Designing a minibinder for a cupin domain

How can a helical protein grip a surface made almost entirely of loops? This site on a cupin type-2 domain-containing protein from Pseudomonadota mixes proline and aromatic rings with charged side chains and exposed backbone. A binder must cover the rings while leaving the polar groups paired with a partner or with water.

Target sequence: MRSINISEKLALFSSHWDPHVVSDYNDNDVMVVKFKGEYPFHKHETTDDFFYVLEGEMIMDIEGKPSQVVKAGELFVVPKGVVHRPRAETEVKVLLIEPKGEPNSGDSDREPAPKPRI

Starting binder, 92 residues: SRRRRMLKVLKELLEGMKEYVKEKLKDKFNEEELENVVNYIQAVFNGVVYEYYANEENDEKLLKFAEKMWEVVKEGSENIIEKLFEVFKEFQ

The predicted pose of the binder on its target:
């Protein structure tokens, strides 16, 4: 096993809103994503949303609360059940940690997860 | 496998929608607006696909979602962002 250079991984793609898995951590995907513009307002009933800003600034819109500016080197966790929308006026680079989806319990012919892995 | 083929179809549909916007809707939107629409399509599409892909029971739902996304994109309304959000909400 070796350390993962996040900057090298980020250099491998230019697409936005397209998380790329860089590591597993327990039952989670550790991912990086680039984006500009806005995601739709949404919530997750059973999981929190974890955001760590690597470069640039993210704005987190939170239903019924003031928007939060999350700067490079800062993290933000949206609790389960909270309606929110991440957005960015200029390109932001963010590290995400998310639980893997329903069990990959096929256990036989393994398909890659739909998220690209680098 | 069957799941790999479905994922490939979904990715091809996503890329097709993005190209359609860039090529066919440029008379309705300026460059910044086109970029925003393309990014929003990517965000909505990945958001729904990643939510439901892991469970094969959702395969038909995902294909129906992609179809509805295409209908909105082909229509090309000036309200495309709002209409994409309505599709997103339908499949939450």
């Amino acid at each position: 096993m070796r350390s993962i250079n996040i900057s090298e991984k980020l250099a491998l793609f230019s697409s936005h809103w397209d998380p790329h898995v860089v590591s597993d951590y327990n039952d989670n995907d550790v991912m990086v994503v680039k984006f500009k513009g806005e995601y739709p307002f949404h919530k997750h009933e059973t999981t929190d949303d974890f955001f760590y800003v690597l470069e640039g600034e993210m704005i987190m819109d939170i239903e019924g609360k003031p928007s939060q500016v999350v700067k490079a080197g800062e993290l933000f966790v949206v609790p389960k059940g909270v309606v929110h929308r991440p957005r960015a006026e200029t390109e932001v680079k963010v590290l995400l940690i998310e639980p893997k989806g329903e069990p990959n319990s096929g256990d036989s012919d393994r398909e890659p997860a739909p998220k690209p892995r680098i | 496998s069957r799941r790999r083929r479905m994922l490939k179809v979904l990715k091809e549909l996503l890329e097709g929608m993005k190209e359609y916007v860039k090529e066919k809707l440029k008379d309705k939107f300026n460059e910044e607006e086109l970029e925003n629409v393309v990014n929003y399509i990517q965000a909505v599409f990945n958001g729904v696909v990643y939510e439901y892909y892991a469970n094969e029971e959702n395969d038909e739902k995902l294909l129906k979602f992609a179809e509805k996304m295409w209908e909105v994109v082909k229509e090309g309304s000036e309200n495309i962002i709002e209409k994409l959000f309505e599709v997103f909400k339908e499949f939450q």

All structures and outcomes here are computed, not measured, with changes in binding taken from a model's assessment of each predicted interface. Each round alters the template, the best design so far, and its substitutions are carried forward only if the prediction improves.

Round 1. Is the Y40F variant a stronger binder? Prediction: no, it is far weaker. The binder's Tyr40, in helix 2, lies against the target's Glu38 and Pro40. Phenylalanine keeps the ring and lacks only the hydroxyl, yet the model can no longer place the binder reliably. The polar tip seems to matter, although the contacts do not show why.

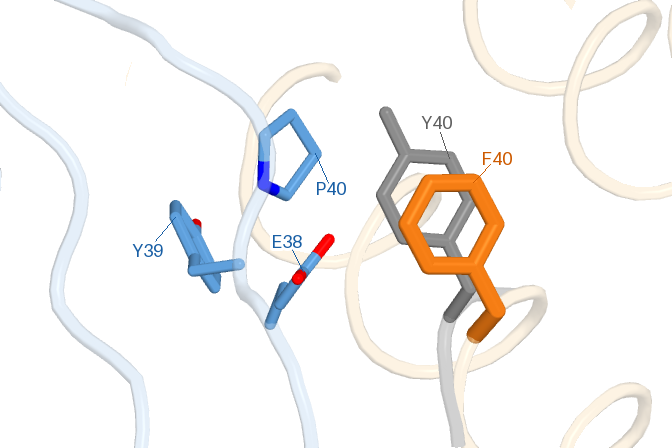
Y40F beside the target's Glu38, Tyr39 and Pro40, with the old side chain gray, the new one orange and target residues blue. The close-ups each come from a single predicted structure, whose polar contacts are dashed; the text counts only contacts that most of the models share.

Round 2. Are R4K and I81K together an upgrade over the template? Prediction: yes, an upgrade. In helix 4, the binder's Ile81 only grazes the target's Glu38, whereas Lys81 forms a salt bridge with it. In helix 1, both arginine and lysine at position 4 merely brush the target's Glu111. The new charge pair is a plausible cause, but this round cannot divide the credit. Both substitutions enter the template.

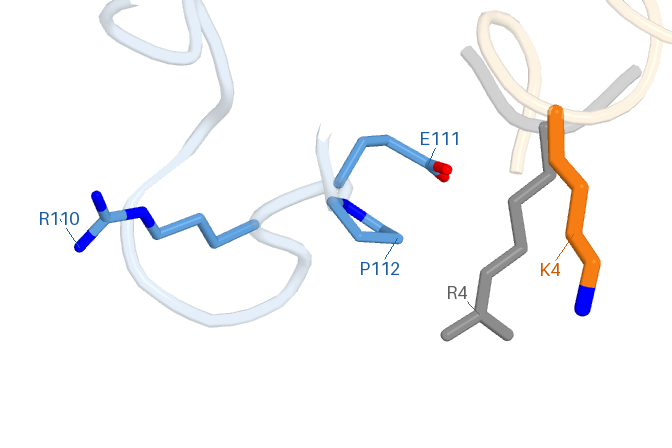
R4K beside the target's Arg110, Glu111 and Pro112.

Round 3. Should the Q42N variant keep, gain or lose binding? Prediction: it is likely to keep it. The binder's Gln42, in helix 2, rests on the target's Trp17, while the shorter asparagine hydrogen-bonds to the backbone of the target's His16. The binder's Asn46 also loses its bond to the target's Asp18. Gains and losses appear to cancel, and Gln42 stays.

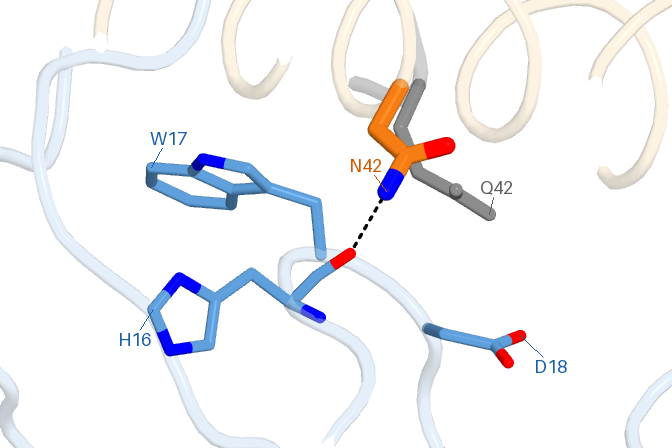
Q42N beside the target's His16, Trp17 and Asp18.

Round 4. If A43I went into the binder, would the complex be more or less stable? Prediction: much less stable. The binder's Ala43, in helix 2, nestles against the target's Trp17 and Tyr39. Isoleucine also reaches the target's Pro40, but the binder's Asn39 and Tyr40 lose hold of the target's His16 and Glu38, respectively. The branched side chain probably wedges a close fit apart.

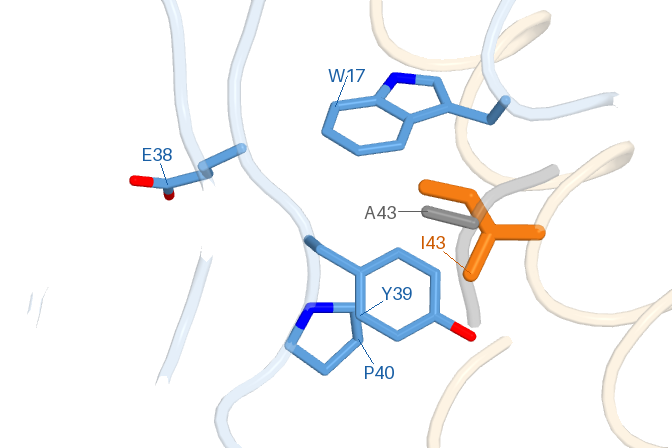
A43I beside the target's Trp17, Glu38, Tyr39 and Pro40.

Round 5. Does F88L make a stronger binder? Prediction: no, a far weaker one. The binder's Phe88, in helix 4, covers the target's Pro40 and His42. With leucine, no dependable bound arrangement emerges. Leucine is also hydrophobic, so the loss suggests a need for the reach or flat face of the ring.

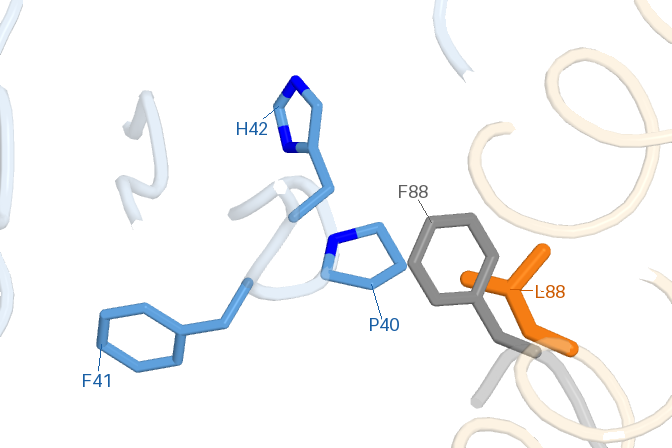
F88L beside the target's Pro40, Phe41 and His42.

Round 6. Is Y53W an upgrade for binding? Prediction: yes, it is an upgrade. The binder's Tyr53, in helix 2, sits on the target's Pro114. Tryptophan keeps that contact and adds a hydrogen bond to the backbone of the target's Pro112. Helix 1 engages too: the binder's Lys4 and Leu7 meet that same Pro112, and its Arg3 forms a salt bridge with the target's Glu111. The indole, offering both a broad face and an NH donor, seems well suited to this proline-rich stretch. Trp53 joins the template.

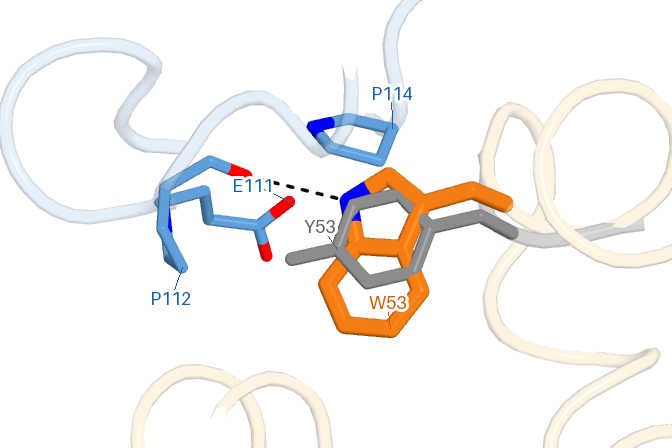
Y53W beside the target's Glu111, Pro112 and Pro114.

Round 7. Is the K81E variant expected to keep, gain or lose binding? Prediction: it is likely to lose a great deal. The salt bridge from the binder's Lys81 to the target's Glu38 gives way to neighboring negative charges, and the binder's Asn36 loses its hydrogen bond to that glutamate. Repulsion probably compounds the loss of attraction.

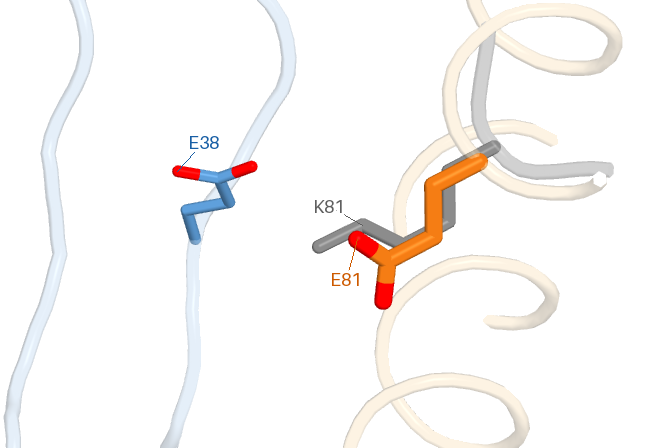
K81E beside the target's Glu38.

Round 8. With R3F in the binder, would the complex be more or less stable? Prediction: less stable. The binder's Arg3, in helix 1, lies along the target's Glu111 and pairs with its charge. Phenylalanine leans on the target's Arg110 instead, and the binder's Lys4, Leu7 and Lys11 lose contacts around the target's Pro112 and Pro114. The salt bridge may hold this stretch against the helix.

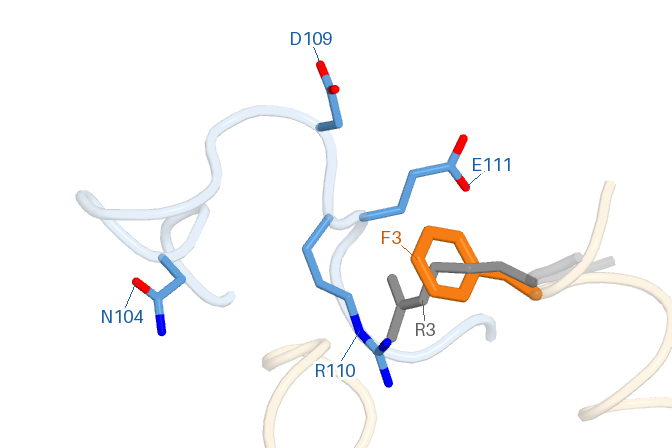
R3F beside the target's Asn104, Asp109, Arg110 and Glu111.

Round 9. Is the variant with L7F and A43S a stronger binder? Prediction: no, it is much weaker. In helix 1, the binder's Leu7 spans the target's Pro112 and Pro114, but phenylalanine touches only the latter, and the Arg3 salt bridge disappears. Like alanine, the binder's Ser43 contacts the target's Trp17 and Tyr39, and it adds a hydrogen bond to the backbone of the target's Glu38. That bond does not rescue the pair, and either substitution could be responsible.

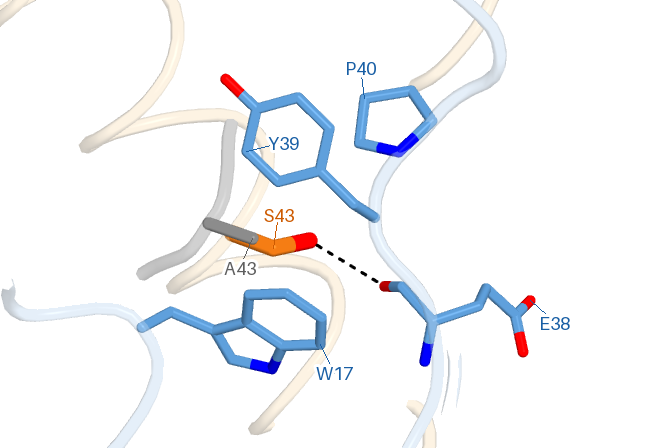
A43S beside the target's Trp17, Glu38, Tyr39 and Pro40.

Round 10. Are Q42T and Q92H an upgrade over the template? Prediction: no, a sideways move. The binder's Thr42 rests on the target's Trp17 as glutamine does. At the binder's C terminus, histidine turns a glancing contact with the target's His42 into a closer one, while the binder's Asn46 loses its bond to the target's Asp18. Neither substitution is kept.

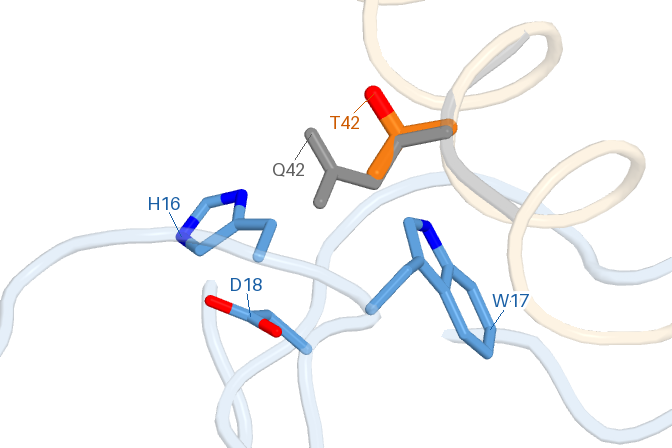
Q42T beside the target's His16, Trp17 and Asp18.

Round 11. With R3D and K81R, should the binder keep, gain or lose binding? Prediction: a large loss is likely. The binder's Asp3 puts negative charge beside the target's Glu111 in place of a salt bridge, and helix 1 loses contacts with the target's prolines. The binder's Arg81 preserves the salt bridge to the target's Glu38 and packs against it as well. The charge reversal is the obvious suspect, but this pair alone cannot clear Arg81.

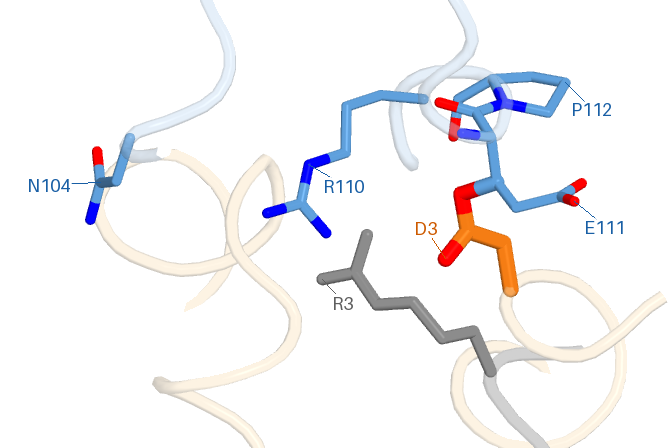
R3D beside the target's Asn104, Arg110, Glu111 and Pro112.

Round 12. If N36S went into the binder, would the complex be more or less stable? Prediction: less stable. The binder's Asn36, in helix 2, hydrogen-bonds to the target's Glu38. Serine makes no lasting contact, presumably because it is too short. Farther along the helix, contacts with the target's Trp17 and Asp18 are also lost.

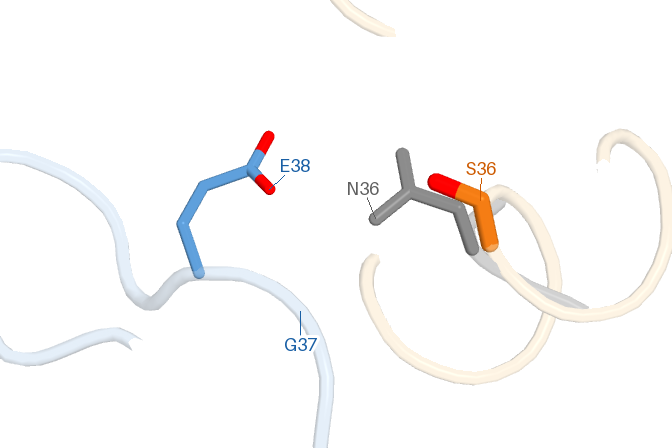
N36S beside the target's Gly37 and Glu38.

Round 13. Do A43V and N55Y make a stronger binder? Prediction: no, a far weaker one. In the template, the binder's Ala43 fits against the target's Trp17 and Tyr39, and its loop residue Asn55 only skims the target's Asn104. The variant yields no trustworthy complex to inspect. Crowding by valine would agree with the isoleucine result, though Tyr55 may contribute.

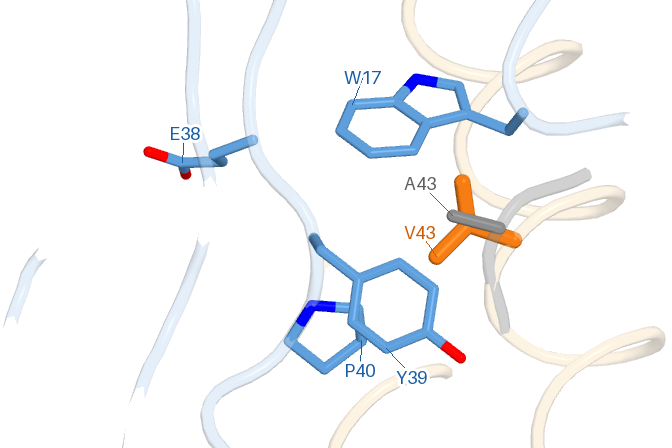
A43V beside the target's Trp17, Glu38, Tyr39 and Pro40.

Round 14. Is F88I an upgrade over the template? Prediction: no, a steep downgrade. The binder's Ile88 still touches the target's Pro40 but loses the contact that phenylalanine makes with the target's His42. As with leucine, a compact aliphatic group seems unable to replace the ring.

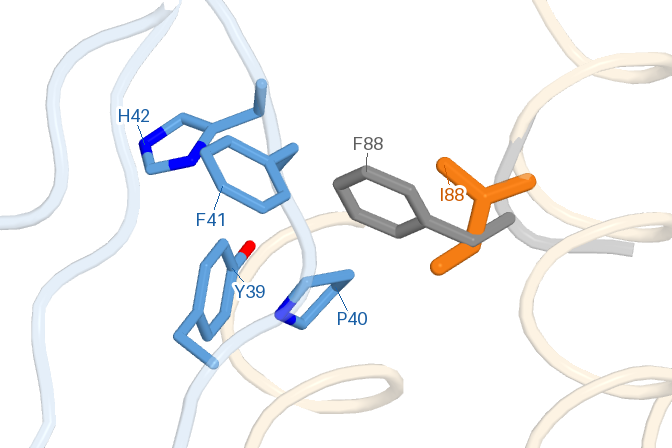
F88I beside the target's Tyr39, Pro40, Phe41 and His42.

Round 15. Would E35K with N36E keep, gain or lose binding? Prediction: the pair is likely to lose binding. In helix 2, the binder's Glu35 forms a salt bridge with the target's Lys36, whereas Lys35 finds no stable partner. The binder's Glu36 replaces a hydrogen bond to the target's Glu38 with a like charge nearby. Both changes oppose the local charges, and their costs cannot be separated.

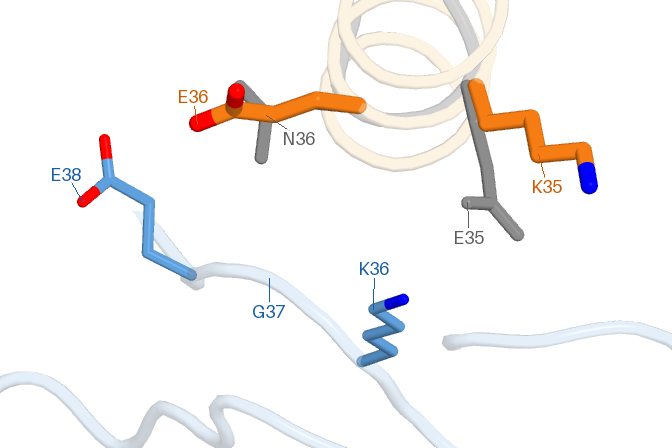
N36E and E35K beside the target's Lys36, Gly37 and Glu38.

Round 16. With F88M in place, would the complex be more or less stable? Prediction: far less stable. The binder's Met88 is long and flexible, yet it too keeps the target's Pro40 while missing the target's His42. Taken with leucine and isoleucine, this points to aromatic shape as more important than hydrophobicity alone.

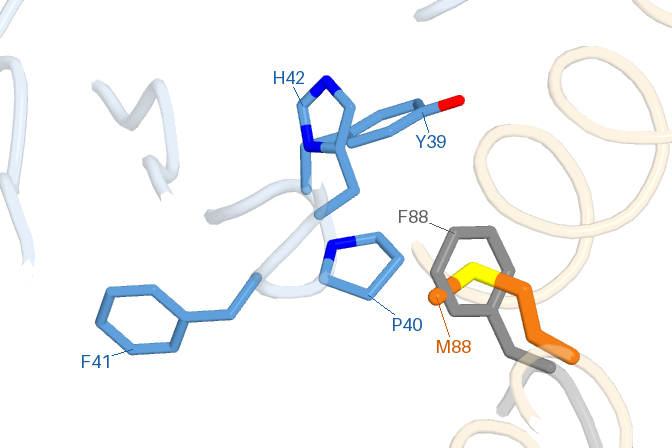
F88M beside the target's Tyr39, Pro40, Phe41 and His42.

Round 17. Is the K4I variant a stronger binder? Prediction: no, it binds about as well. Lysine and isoleucine at the binder's position 4 both lie against the target's Pro112. The contact apparently needs only some hydrocarbon surface, which either supplies. Lys4 stays.

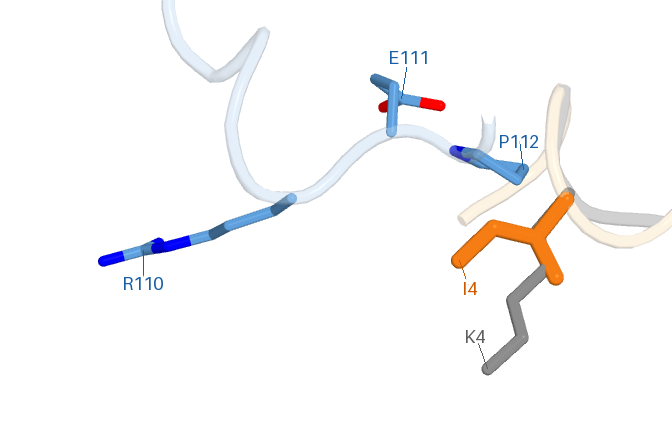
K4I beside the target's Arg110, Glu111 and Pro112.

Round 18. Are R3Y and F85M an upgrade for binding? Prediction: no, a downgrade. The binder's Tyr3 trades the salt bridge with the target's Glu111 for contact with its Arg110, and helix 1 again loses proline contacts. In helix 4, the binder's Phe85 covers the target's Pro40 and Phe41, while methionine makes no consistent contact. Since R3F alone gives a similar loss, the cost of F85M remains uncertain.

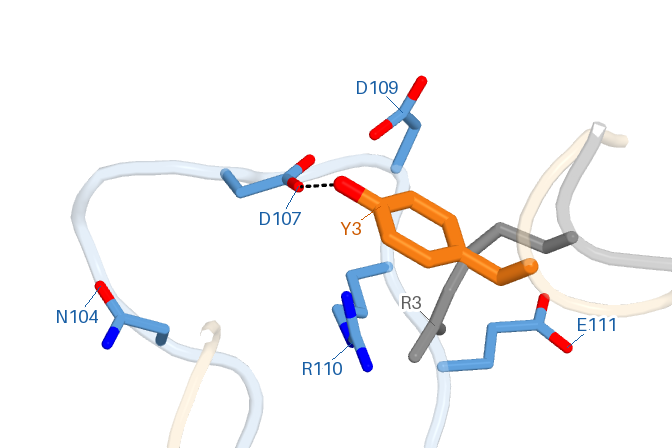
R3Y beside the target's Asn104, Asp107, Asp109, Arg110 and Glu111.

Round 19. Should R3D on its own keep, gain or lose binding? Prediction: it is likely to lose binding. The binder's Asp3 hardly reaches the target's Glu111, so the salt bridge is gone, and the binder's Lys4, Leu7 and Trp53 all release the target's Pro112. The loss is milder than in round 11, suggesting that K81R adds a penalty there, one its contacts do not explain.

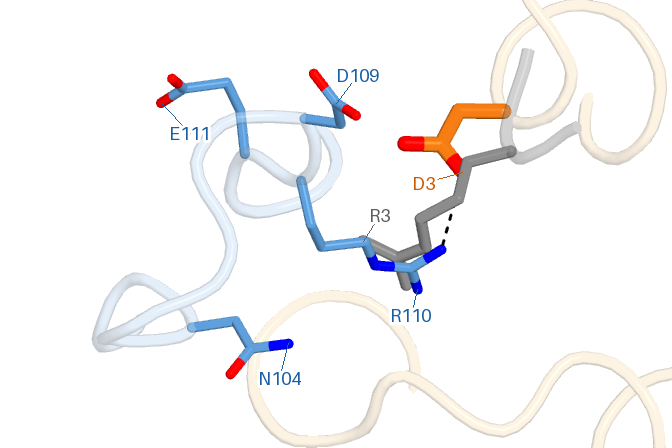
R3D beside the target's Asn104, Asp109, Arg110 and Glu111.

The best design is the template from round 6, carrying R4K, Y53W and I81K. It is predicted to bind far better than the starting design, with a confidently modelled interface.

Final sequence: SRRKRMLKVLKELLEGMKEYVKEKLKDKFNEEELENVVNYIQAVFNGVVYEYWANEENDEKLLKFAEKMWEVVKEGSENIKEKLFEVFKEFQ

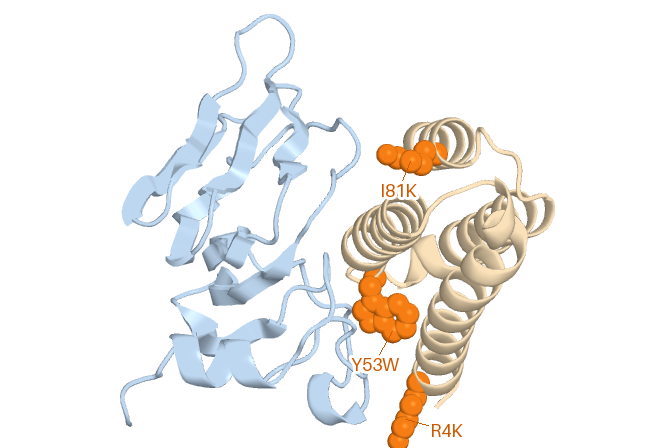
The final complex, with the target pale blue, the binder pale orange and side chains that differ from the start shown as orange spheres.

What does this target want from a binder? The predictions favor aromatic rings around the target's Pro40: tyrosine at binder position 40 and phenylalanine at 88, with weaker evidence for phenylalanine at 85. They favor a small alanine at binder position 43, against the target's Trp17 and Tyr39, and tryptophan at 53, where it meets both ring and backbone in the target's Pro112 to Pro114 stretch.

Around this core, the predictions favor matched polar partners: the binder's Arg3 for the target's Glu111, its Lys81 and Asn36 for the target's Glu38 and, less certainly, its Glu35 for the target's Lys36. Binder positions 4 and 42 tolerate the alternatives tried. The changes to avoid are added bulk at 43, aliphatic replacements at 88, removal of the Tyr40 hydroxyl, loss of the positive charge at 3, and acidic side chains facing the target's glutamates.